A lone tryptophan sits among the strands of the target, a MoaF-like domain-containing protein from Flavobacteriales, at the site examined here. The binder is a nanobody. All structures are computed rather than measured, and each effect on binding reflects how a structure prediction model judges the interface.

The target sequence is: MNTTSKKFYTNSRLKIKMNAIVLEMLFETENKMSFTIIDGGGKIENGYTETVETKVTELRTNLFLITWKEISGTTISQIHDLENKLVYTNITMTNGKFYQTTGTIITHNPY

The starting nanobody is: QVQLVESGGGLVQPGRSLRLSCAASGYDLRYYDTAWYRQAPGKQRELVASIIHIWFIEYADSVKGRFTISRDNGKNTVYLQMNSLKPEDTAVYYCNVNNGKYWGQGTQVTVSS

Folding the sequences together gives this model.
Amino acid sequence: MNTTSKKFYTNSRLKIKMNAIVLEMLFETENKMSFTIIDGGGKIENGYTETVETKVTELRTNLFLITWKEISGTTISQIHDLENKLVYTNITMTNGKFYQTTGTIITHNPY
Amino acid sequence: QVQLVESGGGLVQPGRSLRLSCAASGYDLRYYDTAWYRQAPGKQRELVASIIHIWFIEYADSVKGRFTISRDNGKNTVYLQMNSLKPEDTAVYYCNVNNGKYWGQGTQVTVSS
């Protein structure tokens, strides 16, 4: 993991709005992140949380690919465009269904 | 052992409502995709509604605006609220957890005058 990834994705918090959902991502170590639903839009329980093993890849300055697998087996590929405050998320389920969404970065508190 | 128990089916007149429940034991629903499927006589099983990941809910076009899927993690139960029922909604409704891994036995919904 290079020095730039460590700066932004170790002991740092990132709050994202995706559609009607607001979630917080806590990057604890270089490869561990916990996400928590802050506002589930009335459909998802507020406070839902899951801790996952992440891989962070720097694509270019202020542009990162973060990938992880959830306990369900669902895989997530997420692009963080820190310059434009955008998040692109690809979700692939174990049955092959594929979903794409775009969100915004509300706050980012690097360590 | 994993069990999924559907309830709430029955015979109702068109325009009425029913609420289906699927209670799970031996499996924690909060971490998994949950869905309702239905199968009418002579037809293939079709998706009605699903909770996909924590961010998405999907509905079949034929039920959109009339049916609502929800989940109560404290009761480990997924629901289907079915409003404005039509005769074409007549089917056996099945609860599905973890993308086809676990299925309930089904509950019959019949909509007729």
């Amino acid at each position: 993991m290079n020095t730039t990834s460590k700066k932004f994705y170790t002991n740092s918090r990132l709050k994202i709005k995706m559609n009607a959902i607001v979630l917080e991502m806590l990057f604890e170590t270089e490869n561990k992140m916990s996400f928590t639903i802050i506002d589930g839009g009335g459909k998802i329980e507020n406070g839902y949380t899951e801790t996952v093993e992440t891989k962070v890849t720097e694509l270019r300055t202020n542009l990162f690919l973060i990938t992880w697998k959830e306990i369900s087996g669902t895989t997530i590929s997420q692009i963080h465009d820190l310059e434009n405050k955008l998040v692109y998320t690809n979700i692939t389920m174990t049955n092959g269904k594929f979903y794409q969404t775009t969100g915004t970065i509300i706050t980012h508190n690097p360590y | 052992q994993v069990q999924l128990v559907e309830s709430g089916g029955g015979l109702v007149q068109p325009g009425r409502s029913l609420r289906l429940s699927c209670a799970a034991s031996g499996y924690d629903l909060r971490y998994y995709d949950t869905a309702w499927y239905r199968q009418a006589p002579g037809k293939q099983r079709e998706l009605v509604a699903s909770i996909i990941h924590i961010w998405f809910i999907e509905y079949a076009d034929s039920v959109k605006g009339r049916f609502t899927i929800s989940r109560d993690n404290g009761k480990n139960t997924v629901y289907l609220q079915m409003n404005s029922l039509k005769p074409e909604d007549t089917a056996v409704y099945y609860c599905n957890v973890n993308n086809g891994k676990y299925w309930g036995q089904g509950t019959q919904v019949t909509v007729s005058s």

Numbering is sequential along each chain rather than by an antibody scheme. Every swap is made in the incumbent, the best binder so far.

Is the Glu58Leu variant expected to keep, gain or lose binding? It is likely to gain, and it becomes the incumbent. The starting design has no reliable pose for comparison, but the new leucine, in CDR2, rests on target Tyr99. An aromatic ring plausibly suits a nonpolar neighbour better than a carboxylate.

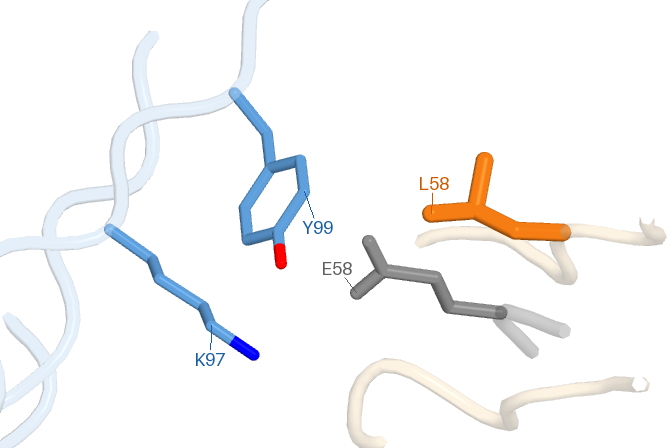
Glu58Leu is shown with the old side chain in gray, the new one in orange, and target Lys97 and Tyr99 in blue. Dashes in these pictures mark polar contacts in a single prediction; the text counts only contacts that most of the models share.

Ile54Val would impair recognition of the target: true? Not true; predicted recognition improves, and the swap stays. Either CDR2 residue meets target Phe35, Ile37 and Tyr48. With valine, binder His53 and Trp55 also reach Phe35, and His53 hydrogen-bonds to Tyr48, so trimming one carbon may let the loop settle closer.

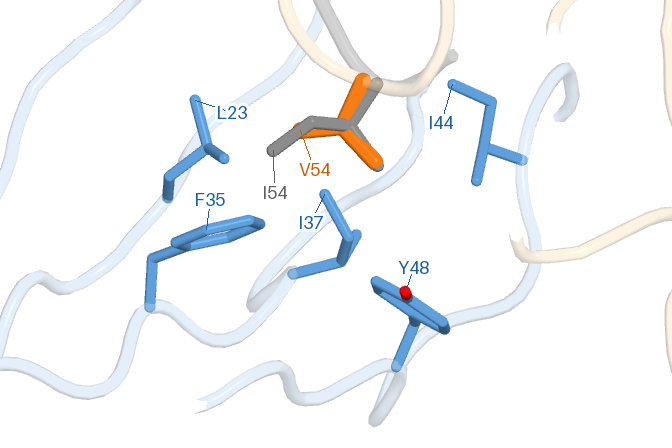
Ile54Val appears among target Leu23, Phe35, Ile37 and Tyr48.

Might the Val54Trp variant bind more poorly? Yes, far poorer binding is expected, and valine remains. Its fit against target Phe35, Ile37 and Tyr48 gives way to an uncertain placement of the nanobody. The indole is probably too bulky for this spot.

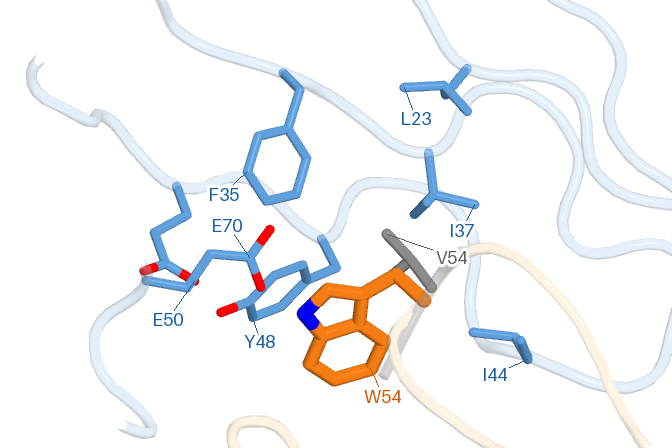
Val54Trp is drawn with target Phe35, Ile37 and Tyr48.

Does Asp33Met keep, gain or lose binding? It is likely to lose binding and is dropped. The CDR1 aspartate lies against target Met93, seemingly a natural partner for another methionine. Yet the variant has no dependable pose, so contacts cannot explain the loss.

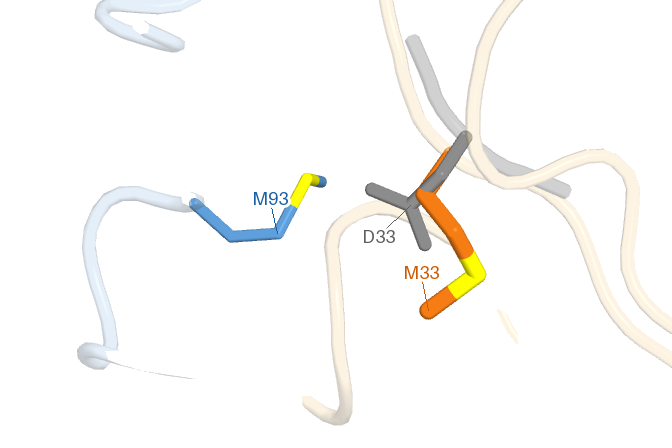
Asp33Met appears beside target Met93.

Is it true that Phe56Leu would impair recognition? No, predicted recognition improves greatly, and this variant takes over. In CDR2, leucine keeps the ring's contacts with target Tyr99 and Thr101 and adds Ile91, while binder Asn73 parts from target Glu45. A smaller, nonaromatic side chain may fit these strands more easily.

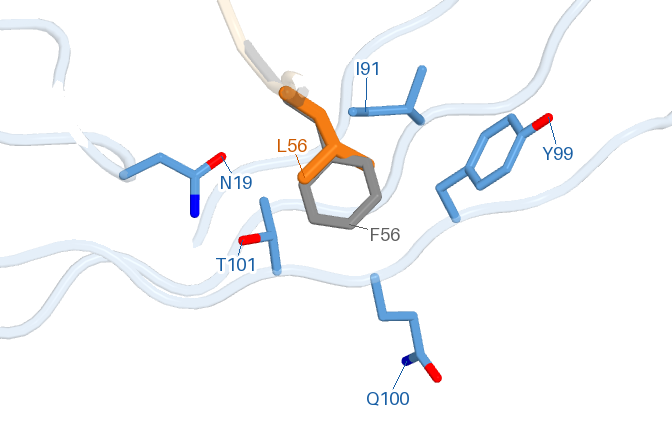
Phe56Leu is shown with target Ile91, Tyr99 and Thr101.

Might Asp33Ser, His53Arg and Asn99Glu together weaken binding? No; the variant should bind better, and all three are carried forward. In CDR2, histidine lies against target Phe35 and Tyr48 and hydrogen-bonds to Tyr48, Glu50 and Glu70. Arginine instead forms salt bridges with both glutamates and leans on target Thr74.

In CDR3, glutamate retains asparagine's contact with target Met93, still bonds to Asn95 (through backbone), and adds a salt bridge to target Lys97 and a hydrogen bond to target Tyr99. Binder Ser33 only grazes Met93. Elsewhere, binder Asn73 regains target Glu45, and binder Leu56 loses target Ile91. Complementary charges are a plausible cause, though no single swap can be credited.

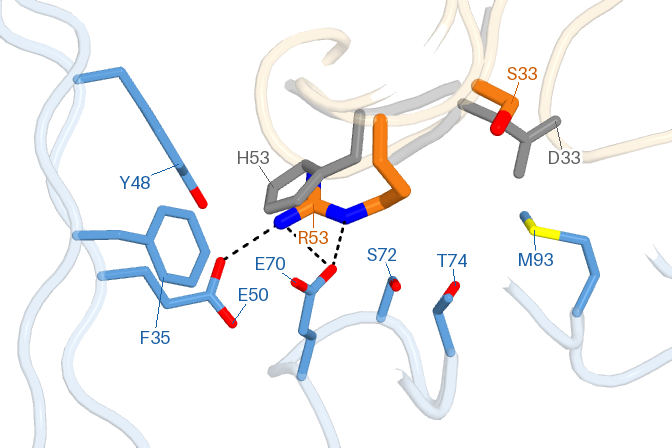
His53Arg and Asp33Ser appear with target Glu50, Glu70, Thr74 and Met93.

With Tyr31Arg, Ser33Pro and Arg53Lys, is binding kept, gained or lost? A loss is likely, so the incumbent stands. In CDR1, Arg31 meets target Tyr48 and Ile71 as tyrosine does, and Pro33 engages target Met93 more fully. Binder Lys53 preserves both salt bridges but misses target Thr74. Binder Leu56 recovers target Ile91, while binder Val54 loses Tyr48. The cause is unresolved, but retaining the charge pairs appears insufficient.

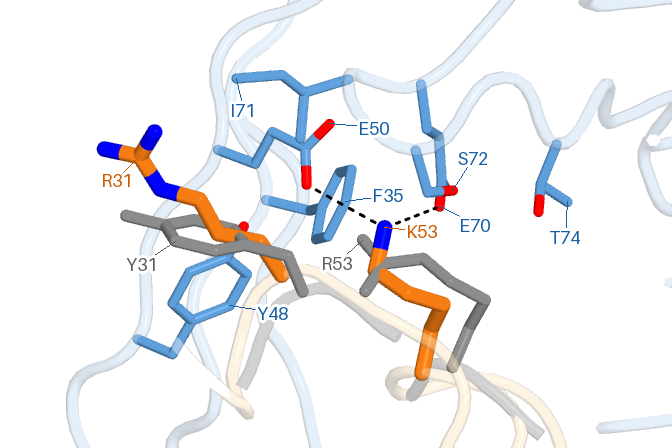
Arg53Lys and Tyr31Arg are drawn with target Tyr48, Glu50, Glu70 and Ile71.

Combining Ser33Asp, Ile52Thr and Tyr59Phe would impair recognition: true? True, the predicted impairment is large, and none is kept. In CDR2, Ile52 contacts target Ile91 and Tyr99, whereas threonine contacts Met93 and Tyr99. Binder Asp33 settles back on Met93, and Phe59 lacks tyrosine's faint touch on target Lys43. Binder Val54, Leu56 and Thr68 also lose target Leu23, Thr101 and Lys43, respectively. A polar residue at 52 may unsettle the nonpolar packing, but its effect is not isolated.

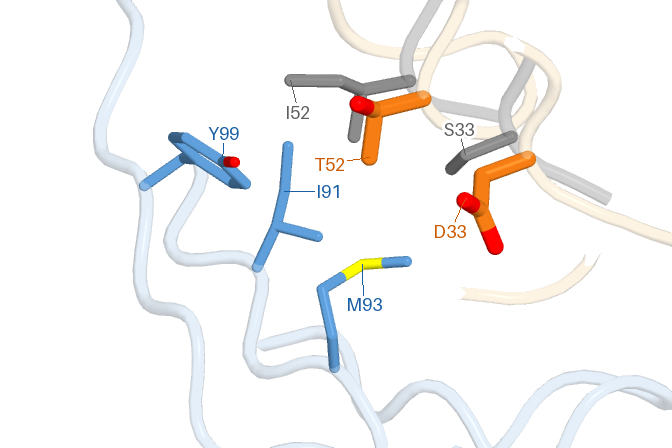
Ile52Thr and Ser33Asp appear with target Ile91, Met93 and Tyr99.

Could the Tyr59Thr variant bind more poorly? No; binding should be similar, and the incumbent is retained. The CDR2 tyrosine only brushes target Lys43, and threonine has no lasting partner, suggesting that this ring contributes little. Binder Glu99 gains packing against target Tyr99 without evident benefit.

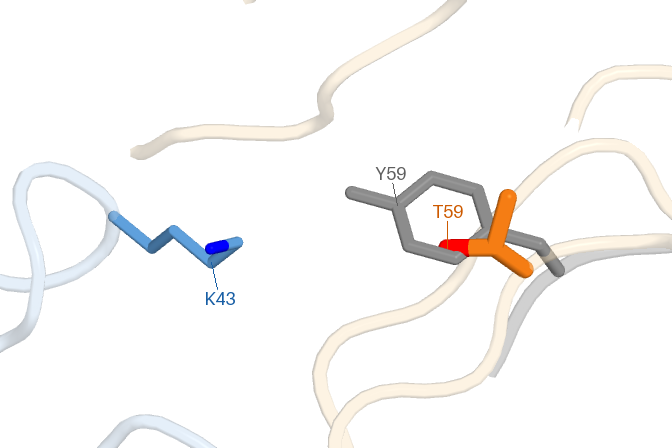
Tyr59Thr is shown with target Lys43.

Should Glu99Tyr keep, gain or lose binding? It is likely to lose binding, so glutamate stays. The new ring lies against target Met93, Asn95 and Lys97, and the backbone hydrogen bond survives. The salt bridge to Lys97 and hydrogen bond to target Tyr99 disappear, and extra packing apparently cannot replace them.

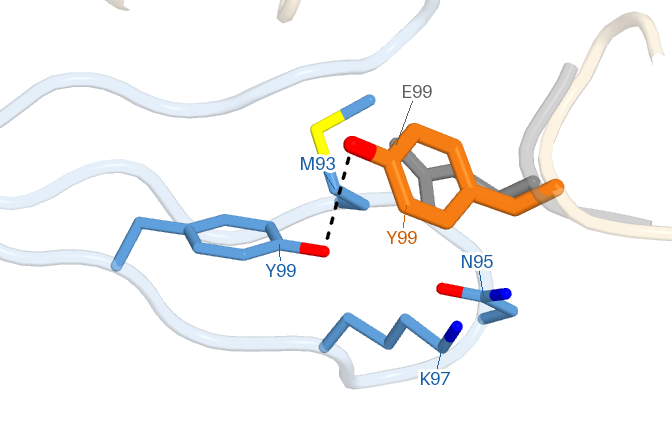
Glu99Tyr appears among target Met93, Asn95, Lys97 and Tyr99.

Is it true that Tyr31Ser would impair recognition? Yes, impairment is predicted, and the swap is set aside. Tyrosine rests on target Tyr48 and Ile71, while serine merely skims these and Ser72, presumably being too short. Binder Arg53 picks up target Ser72, which does not make up the difference.

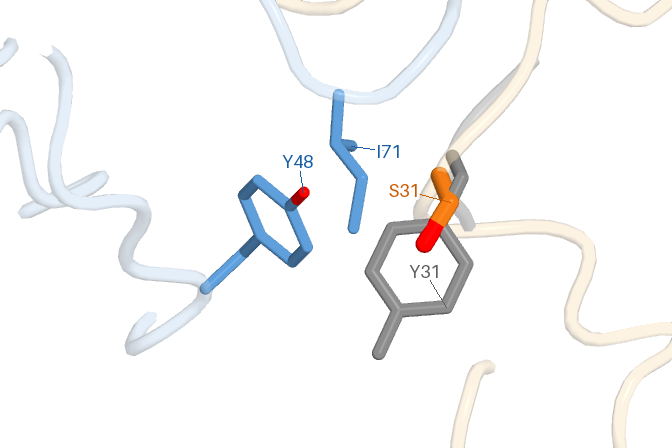
Tyr31Ser is drawn beside target Tyr48 and Ile71.

Might a variant with Arg53His, Leu58Glu and Asn98Asp bind more poorly? Yes, poorer binding is expected, and the incumbent holds. Histidine recovers its earlier aromatic contacts and hydrogen bonds but gives up the salt bridges to target Glu50 and Glu70. Binder Glu58 scarcely reaches target Tyr99, and position 98, in CDR3, has no stable contact either way. Binder Glu99 gains packing on target Tyr99, while binder Asn73 loses target Glu45. Either reversion could plausibly contribute.

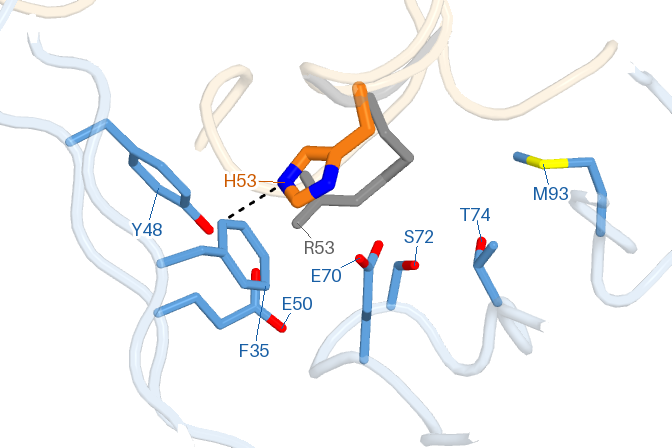
Arg53His is shown with target Phe35, Tyr48, Glu50 and Glu70.

Do Arg30Lys, Arg53His and Leu56Ile together keep, gain or lose binding? They are likely to lose binding and are discarded. Either residue at CDR1 position 30 touches target Tyr48, and binder Ile56 adds target Ile91 to leucine's partners. Histidine again forfeits the salt bridges, and binder Asn73 again leaves target Glu45. Suspicion falls on Arg53His, though it is not tested alone.

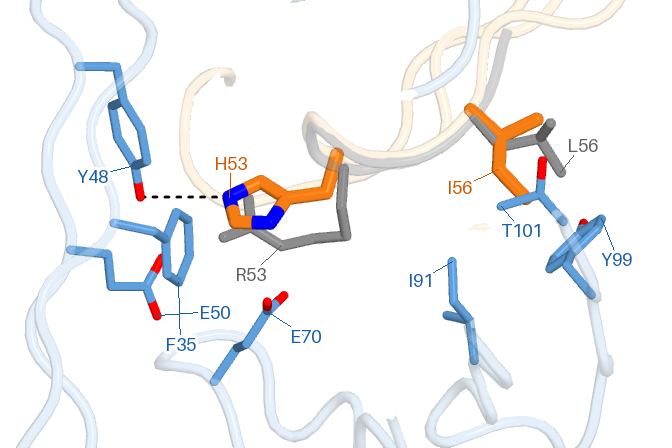
Arg53His and Leu56Ile appear with target Glu50, Glu70, Ile91 and Tyr99.

Tyr31Asp would impair recognition: true? True, by prediction, and tyrosine remains. Aspartate holds target Ile71 but loses Tyr48, while binder Arg53 gains target Ser72. As with serine, a short polar side chain seems a poor substitute for the ring's broad surface.

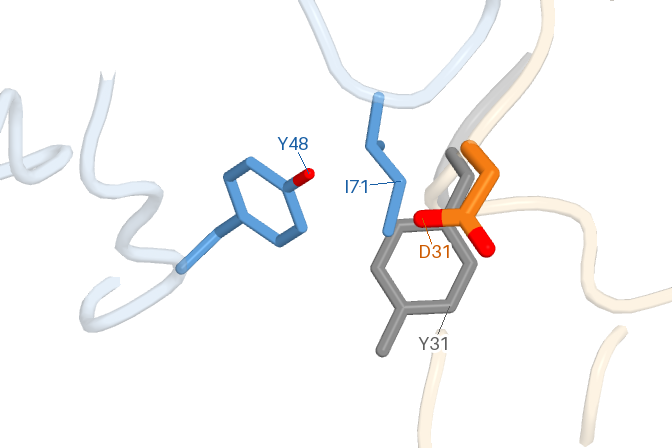
Tyr31Asp appears beside target Tyr48 and Ile71.

Might Ile57Pro weaken binding? Yes, much poorer binding is expected, and the swap is rejected. The CDR2 isoleucine sits against target Ile21 and Lys43, whereas the variant cannot be placed with confidence. Proline restricts the backbone and lacks an amide hydrogen, so it may distort this stretch.

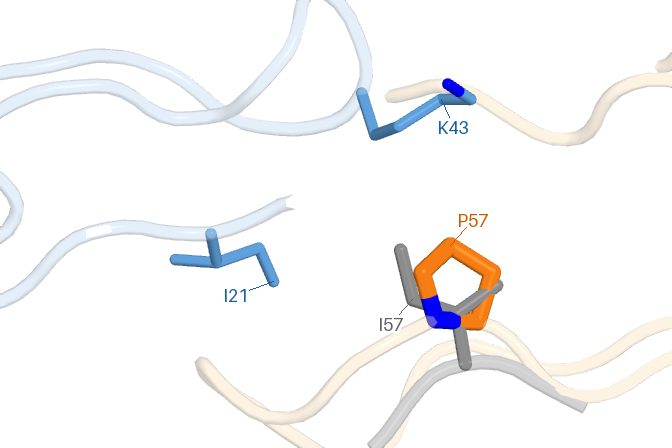
Ile57Pro is overlaid on the incumbent's pose, with target Ile21 and Lys43.

Is Leu56Phe expected to keep, gain or lose binding? It is likely to lose binding, and leucine stays. Phenylalanine holds target Thr101 but trades target Tyr99 for Asn19, which also gains a backbone hydrogen bond with binder Ile57. This agrees with the earlier suggestion that the ring fits less comfortably than leucine.

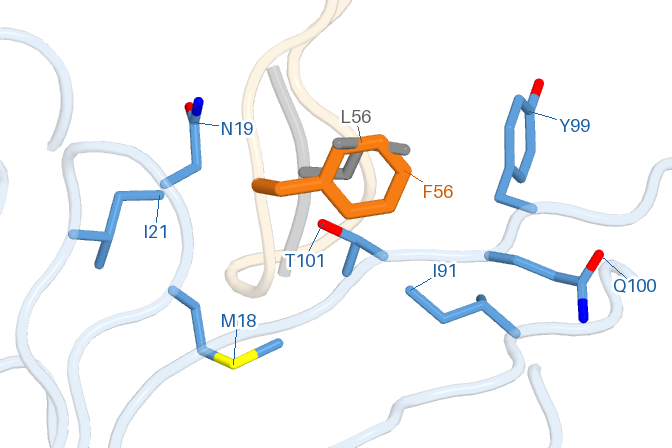
Leu56Phe is drawn with target Asn19, Tyr99 and Thr101.

The best design overall carries Asp33Ser, His53Arg, Ile54Val, Phe56Leu, Glu58Leu and Asn99Glu. It has a confidently modelled interface and is predicted to bind far better than the start.

Its sequence is: QVQLVESGGGLVQPGRSLRLSCAASGYDLRYYSTAWYRQAPGKQRELVASIIRVWLILYADSVKGRFTISRDNGKNTVYLQMNSLKPEDTAVYYCNVNEGKYWGQGTQVTVSS

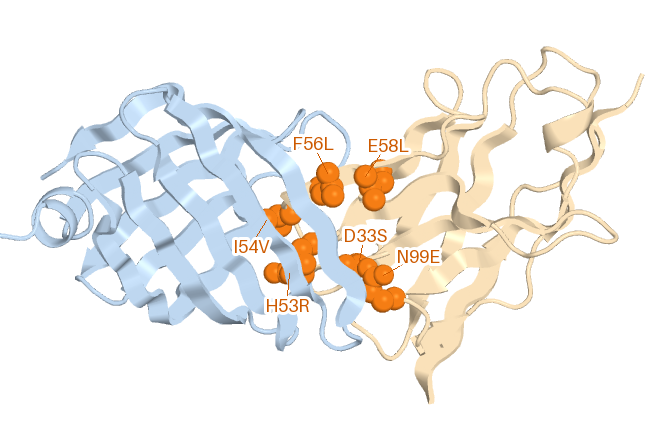
The whole complex shows the target in pale blue and the binder in pale orange, with side chains that differ from the start as orange spheres.

What, then, does this target want from a binder? The predictions favor a largely nonpolar CDR2 laid across its strands: compact Val54 against target Leu23, Phe35, Ile37 and Tyr48; Ile52, Leu56 and Leu58 around target Tyr99; and Ile57 against target Ile21 and Lys43. Binder Trp55, never swapped, lies in a hydrophobic patch that includes the target's lone tryptophan, Trp68, and hydrogen-bonds to target Glu70.

Around this core, they favor tyrosine at binder position 31 for target Tyr48 and Ile71, glutamate at 99 for target Lys97 and Tyr99, and, on evidence from combined swaps only, arginine at 53 for target Glu50 and Glu70. They disfavor large rings at binder positions 54 and 56, proline at 57, methionine at 33, short polar residues at 31 and tyrosine at 99.